User: What is the target, and where is the site?

Reply: It is a helix-turn-helix transcriptional regulator from Rhodospirillales. The site spans Glu11 to Trp15, Glu19, Leu59 to Gly62, and Thr64, across helices and loops. All structures and outcomes here are model predictions, and experiments might disagree.

User: Here is the target: MQPQEVKAWRERHGWSQKEAAAALGIGKSTLESYERGYRSEDKRPVVVPKTIRLAMAALDMGVTDYKPPKMP

And the starting nanobody, numbered sequentially along its chain: QVQLVESGGGLVQAGGSLRLSCAASGSISSFNEMGWYRQAPGKQREVVATSHIRLPPHYADSVKGRFTISRDNDKNTVDLQMNNLKPEDTADYYCRAWVVLSDGSVDDYWGQGTQVTVSS

Structure prediction before any mutation:
Amino acid sequence: MQPQEVKAWRERHGWSQKEAAAALGIGKSTLESYERGYRSEDKRPVVVPKTIRLAMAALDMGVTDYKPPKMP
Amino acid sequence: QVQLVESGGGLVQAGGSLRLSCAASGSISSFNEMGWYRQAPGKQREVVATSHIRLPPHYADSVKGRFTISRDNDKNTVDLQMNNLKPEDTADYYCRAWVVLSDGSVDDYWGQGTQVTVSS
Repeated sequence: MQPQEVKAWRERHGWSQKEAAAALGIGKSTLESYERGYRSEDKRPVVVPKTIRLAMAALDMGVTDYKPPKMP
Repeated sequence: QVQLVESGGGLVQAGGSLRLSCAASGSISSFNEMGWYRQAPGKQREVVATSHIRLPPHYADSVKGRFTISRDNDKNTVDLQMNNLKPEDTADYYCRAWVVLSDGSVDDYWGQGTQVTVSS
């Protein structure tokens, strides 16, 4: 996933970085690093984890949390 | 295959109201989100309000309490009620709609825009 794809995803929801980070359950600085593509402190590349990519897809569908099946 | 057509723009005095409407035509009958964006001369396009089928409505801070988004899924329309309009609300207003396909990809559509001018 490219940094510009993370930014486009956030902007498609109309969210600020703070709002999108809250929706993903991560820090704002973590989301900023995904949109930049590297860590600001050491310039090492940042890869968007699969857990985050799945969360982005869930939020597109309007799913905000896991809900276990109801027991009979 | 999908077209979005905006209406309701025009000239209004500061403090006045306008209602924008966007109708979707074509093969898609249910979008995950429909929303309104605006672009003033010399500025970047910005979000105004969004209506997702499952998430709460979202508003830009500059319009909260003044604008209301509403969606009619049966008519496949989204409206924006704009109250207490200010000269800084002057912009081209664009309807946007997007849908998540079965493979998880997104189809994203934009309207042609409608002009809103707020005079002092």

The first round puts tryptophan in place of Arg54, a CDR2 residue resting on the target's Gly62. Keep, cut or indifferent?

Reply: Cut; predicted binding worsens. Tryptophan still meets Gly62, but the binder's Leu55 loses the target's Trp15, perhaps displaced by the bulky ring.

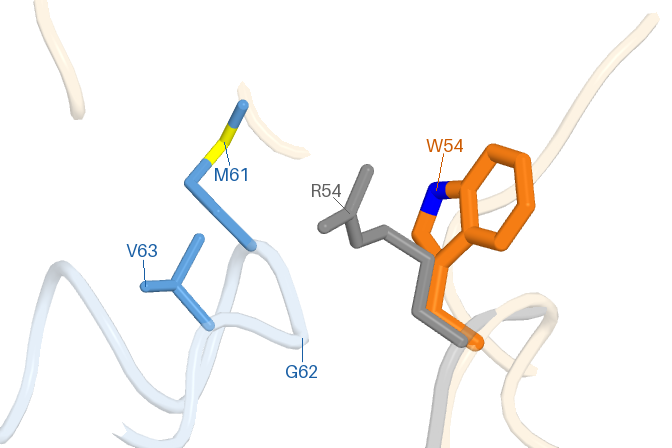
Tryptophan in place of Arg54 near target Gly62, with the old side chain gray, the new one orange and target residues blue. In every panel, a dashed line is a polar contact in that particular model; the discussion ignores those that don't recur across predictions.

User: CDR2's Leu55 lies against the target's Trp15 and Gly62. How does aspartate there affect complex formation?

Reply: It is predicted to be strongly disfavoured, and no reliable pose emerges. Burying a charge against an aromatic ring is probably costly.

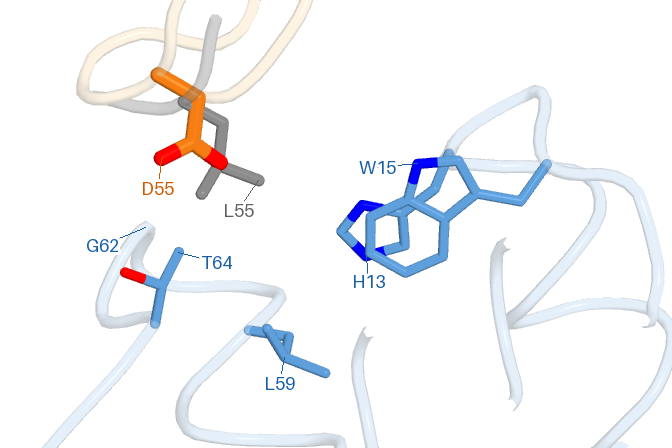
Aspartate in place of Leu55, with target Trp15 and Gly62.

User: CDR2's His58 hydrogen-bonds to the target's Gly14 backbone and Glu19, and touches Trp15 and Glu19. Is my colleague right that tyrosine there binds more poorly?

Reply: Yes, far more poorly in the prediction. Tyrosine keeps Gly14 and Trp15, but Glu19 is lost and the pose shifts. The larger ring apparently cannot serve both hydrogen-bond partners.

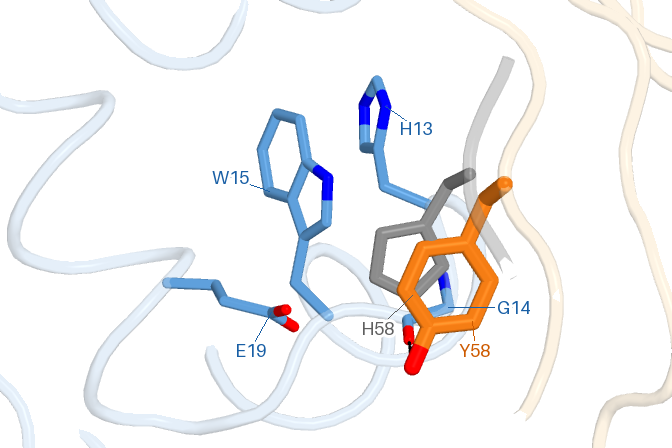
Tyrosine in place of His58, with target Gly14, Trp15 and Glu19.

User: CDR1's Glu33 grazes the target's Arg12 and His13. True or false: histidine there binds less tightly.

Reply: True; computed binding is much weaker, with no dependable pose. A rigid ring may fit badly where a flexible chain sat.

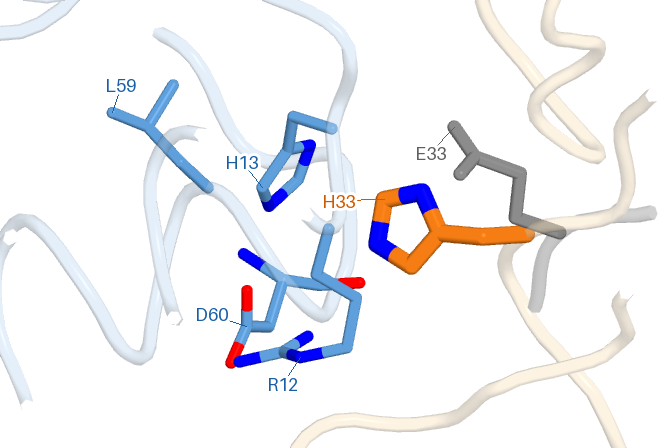
Histidine in place of Glu33, laid onto the earlier pose beside target Arg12 and His13.

User: CDR2's His52 hydrogen-bonds to the target's Asp60 backbone. Does asparagine there reduce affinity?

Reply: Yes, it reduces predicted affinity. Asparagine makes no lasting target contact, probably because it is too short.

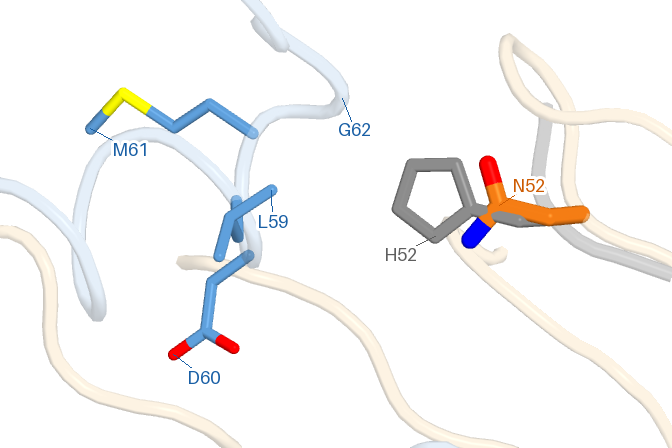
Asparagine in place of His52, near target Asp60.

User: What is your call on isoleucine in place of Leu55, which touches the target's Trp15 and Gly62?

Reply: Cut; modelled binding worsens. Isoleucine keeps Gly62 but trades Trp15 for Thr64. It branches nearer the backbone, so shape seems to matter as well as hydrophobicity.

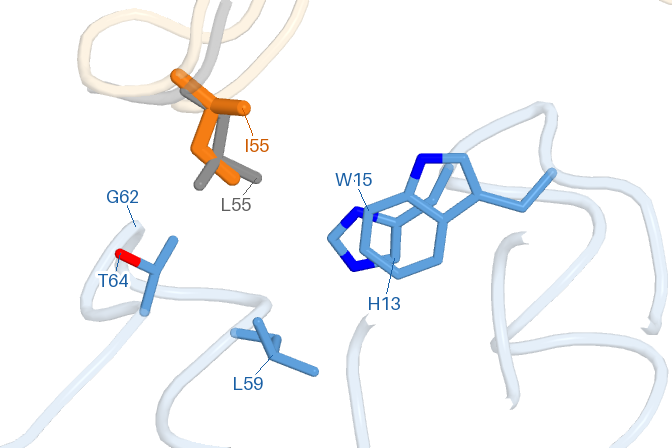
Isoleucine in place of Leu55, with target Trp15, Gly62 and Thr64.

User: CDR3's Arg96 lies against the target's Arg12. Predict the effect of aspartate there.

Reply: Complex formation is predicted to be heavily disfavoured, leaving no trustworthy pose. Opposite charges look attractive, but the short aspartate probably forfeits the long side chain's packing.

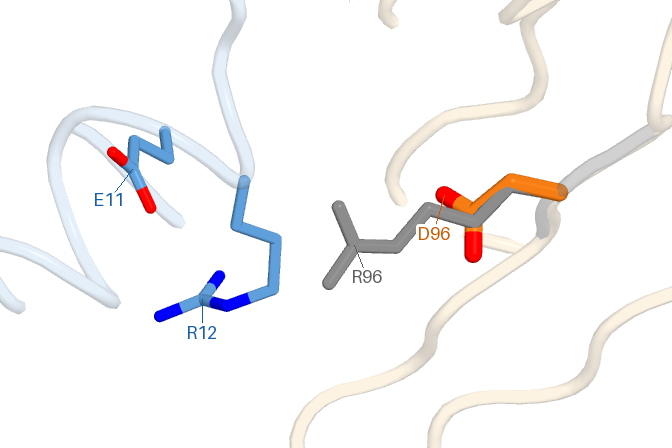
Aspartate in place of Arg96, laid onto the earlier pose near target Glu11 and Arg12.

User: CDR3's Trp98 touches the target's Arg12, His13 and Asp60, and hydrogen-bonds to the Arg12 backbone. Does glutamine there bind more poorly, as my colleague thinks?

Reply: Yes, predicted binding is far weaker, and the pose becomes uncertain. Glutamine can donate a hydrogen bond, but likely cannot replace a broad ring bridging both stretches of the site.

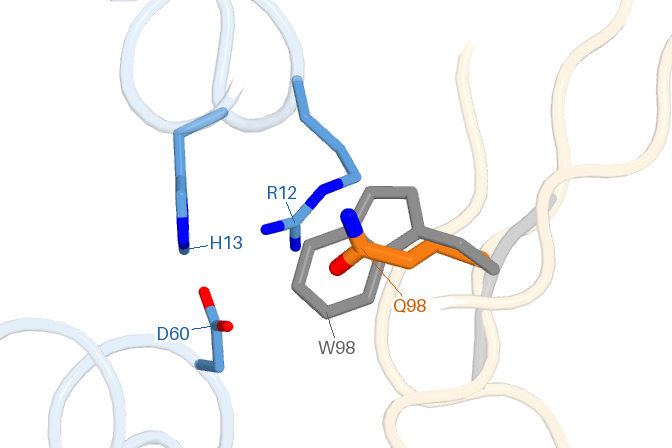
Glutamine in place of Trp98, laid onto the earlier pose with target Arg12, His13 and Asp60.

User: CDR2's Pro57 has no stable target contact. True or false: lysine there binds less tightly.

Reply: False; it is predicted to bind more tightly, and this becomes the running best. Lysine has no stable contact either, so the contacts do not explain the gain.

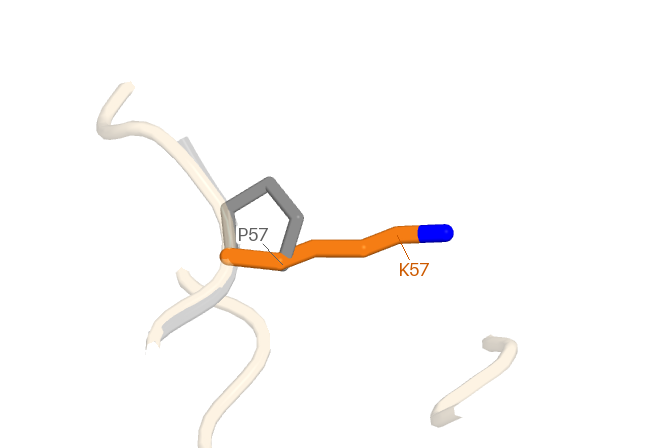
Lysine in place of Pro57, with no target residue close enough to draw.

User: CDR3's Asp108 only brushes the target's Arg12. Does tyrosine there reduce affinity?

Reply: Yes, computed affinity falls. Tyrosine touches and hydrogen-bonds to Arg12, and the binder's Arg96 gains a bond to that residue's backbone. However, framework Tyr37 loses its bonds to the target's Glu11 and Arg12 backbones, and the binder's His58 loses the target's Trp15. Those losses seem to outweigh the gains.

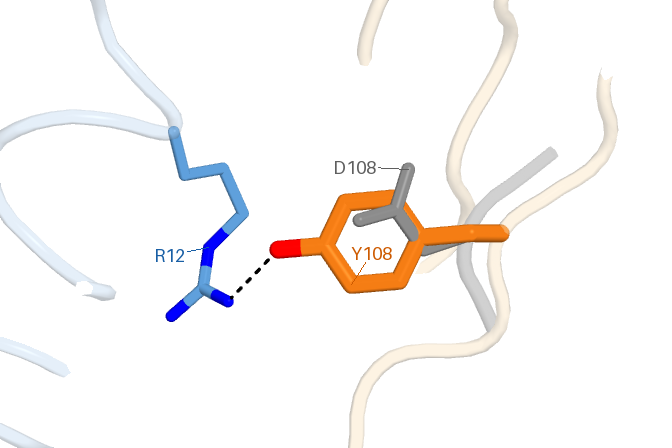
Tyrosine in place of Asp108, beside target Arg12.

User: CDR1's Ile28 makes no consistent target contact. Valine there: keep, cut or indifferent?

Reply: Indifferent; predicted binding is flat, so isoleucine stays. Valine also stays clear of the target, which probably explains it.

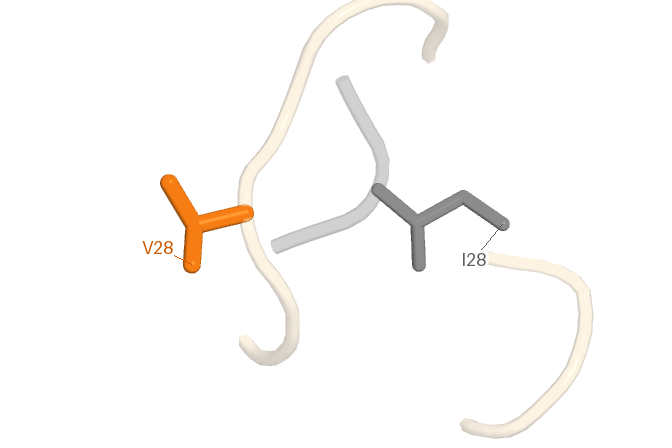
Valine in place of Ile28, with the old binder laid onto the new pose and no target residue close enough to draw.

User: What does glutamine in place of Glu33, which skims the target's Arg12 and His13, do to complex formation?

Reply: It is predicted to favour it, and Gln33 joins Lys57 in the running best. Glutamine hydrogen-bonds to the Arg12 backbone. It likely succeeds by adding a donor while keeping glutamate's shape, which histidine does not.

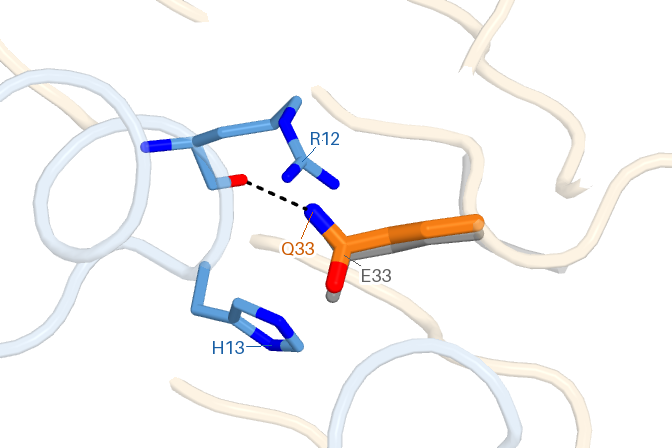
Glutamine in place of Glu33, with target Arg12 and His13.

User: CDR3's Val106 rests on the target's Arg12. My colleague expects glutamate there to bind more poorly. Your opinion?

Reply: The prediction agrees, by a wide margin, and yields no convincing pose. This spot probably needs nonpolar packing against arginine's chain more than an opposite charge.

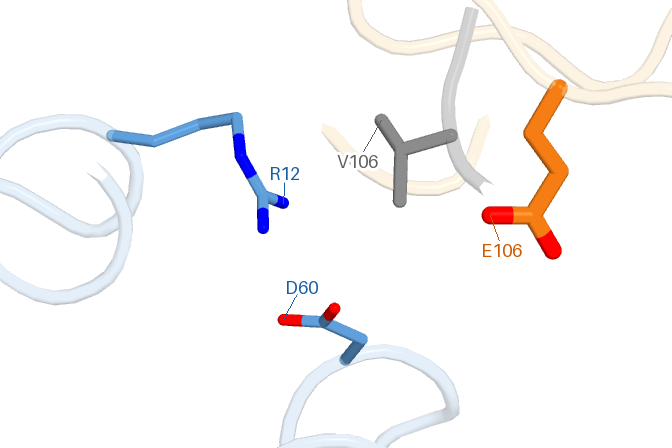
Glutamate in place of Val106, laid onto the earlier pose with target Arg12 and Asp60.

User: CDR1's Asn32 initially hydrogen-bonded to the target's Asp60 backbone, but now only grazes Asp60 and Met61. True or false: threonine there binds less tightly.

Reply: False; modelled binding is roughly equal, and asparagine stays. Threonine just brushes Asp60, suggesting this position now contributes little.

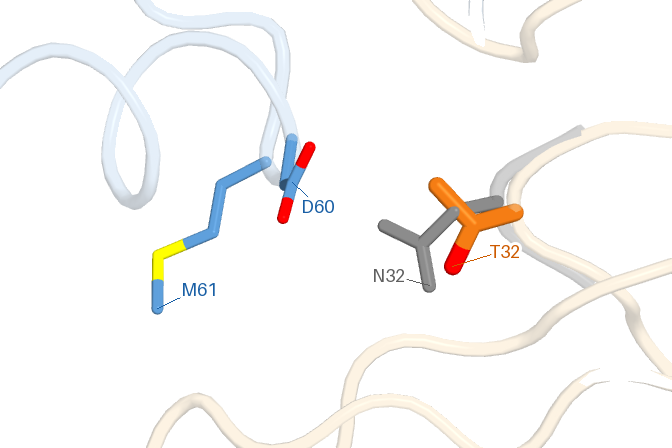
Threonine in place of Asn32, with target Asp60 and Met61.

User: Does lysine in place of Leu55, which sits on the target's Trp15 and Gly62, reduce affinity?

Reply: Yes, predicted affinity drops sharply. Lysine keeps Gly62 and hydrogen-bonds to the target's His13, but loses Trp15. As with isoleucine, a new contact apparently cannot make up for leucine's fit against that ring.

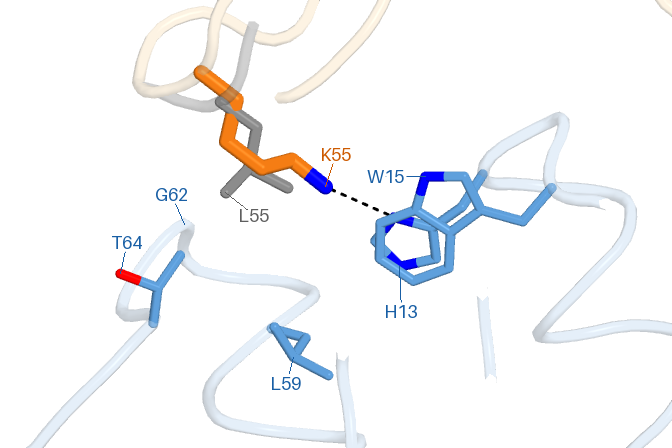
Lysine in place of Leu55, with target His13, Trp15 and Gly62.

User: Give me a call on proline in place of Arg54, which touches the target's Gly62.

Reply: Cut; computed binding is much worse, with no settled pose. Proline restricts the backbone and may distort the loop carrying the binder's His52 and Leu55.

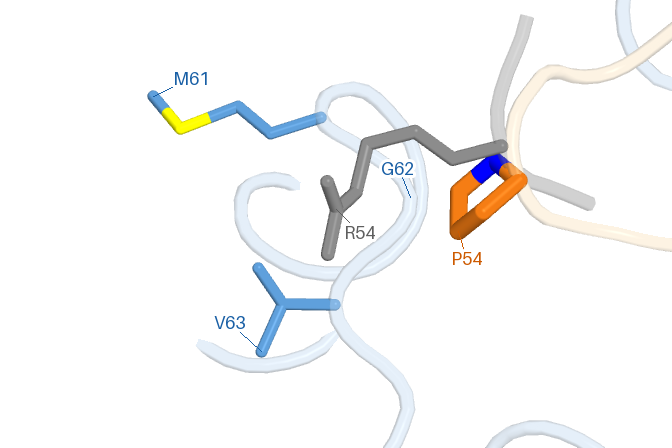
Proline in place of Arg54, laid onto the earlier pose near target Gly62.

User: His58 engages the target's Gly14, Trp15 and Glu19. Predict the outcome of isoleucine there.

Reply: Complex formation is predicted to be strongly disfavoured, and no credible pose remains. Isoleucine's side chain cannot hydrogen-bond. Taken with tyrosine, this suggests that histidine's size and polarity both matter.

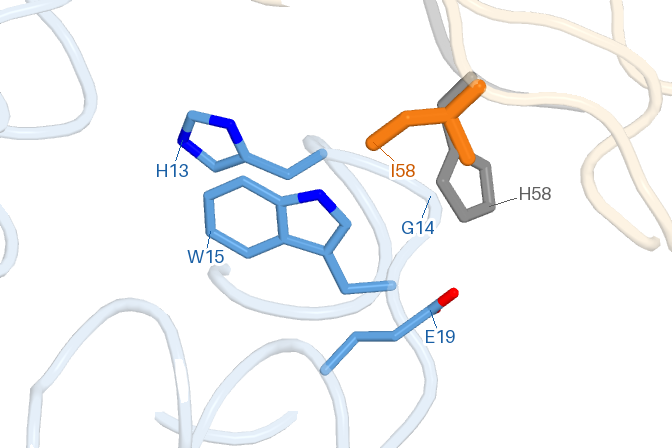
Isoleucine in place of His58, laid onto the earlier pose with target Gly14, Trp15 and Glu19.

User: Which design is best overall?

Reply: The one with lysine in place of Pro57 and glutamine in place of Glu33. Its modelled interface is confident, and it is predicted to bind far better than the start: QVQLVESGGGLVQAGGSLRLSCAASGSISSFNQMGWYRQAPGKQREVVATSHIRLPKHYADSVKGRFTISRDNDKNTVDLQMNNLKPEDTADYYCRAWVVLSDGSVDDYWGQGTQVTVSS

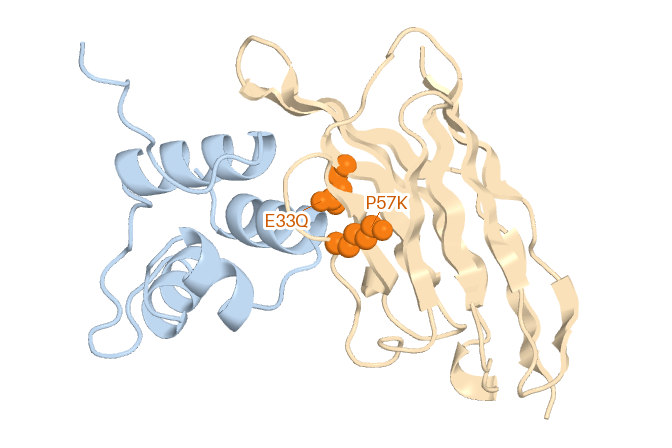
The final complex, target pale blue and binder pale orange, with the substituted side chains as orange spheres.

User: What does this target want from a binder?

Reply: The predictions favour hydrogen bonds to its backbone, supported by close packing. Around the target's Arg12, the binder's Gln33, Tyr37 and Trp98 supply the bonds, while the broad ring of Trp98, the nonpolar Val106 and the long Arg96 supply packing, the last despite its like charge.

Elsewhere, they favour histidine at binder position 52 to reach the target's Asp60 backbone, histidine at 58 to link Gly14 and Glu19, and leucine at 55 against Trp15. In the binder, Arg54 fares better than tryptophan or proline, and Lys57 helps without a stable contact. Its Val47 and Val100 also touch the target, but they and Tyr37 are untested.

The predictions argue against charges at binder positions 55 and 106, aspartate at 96, histidine at 33, and substitutions that gain a contact at the expense of the target's Trp15 or the binder's Tyr37 bonds.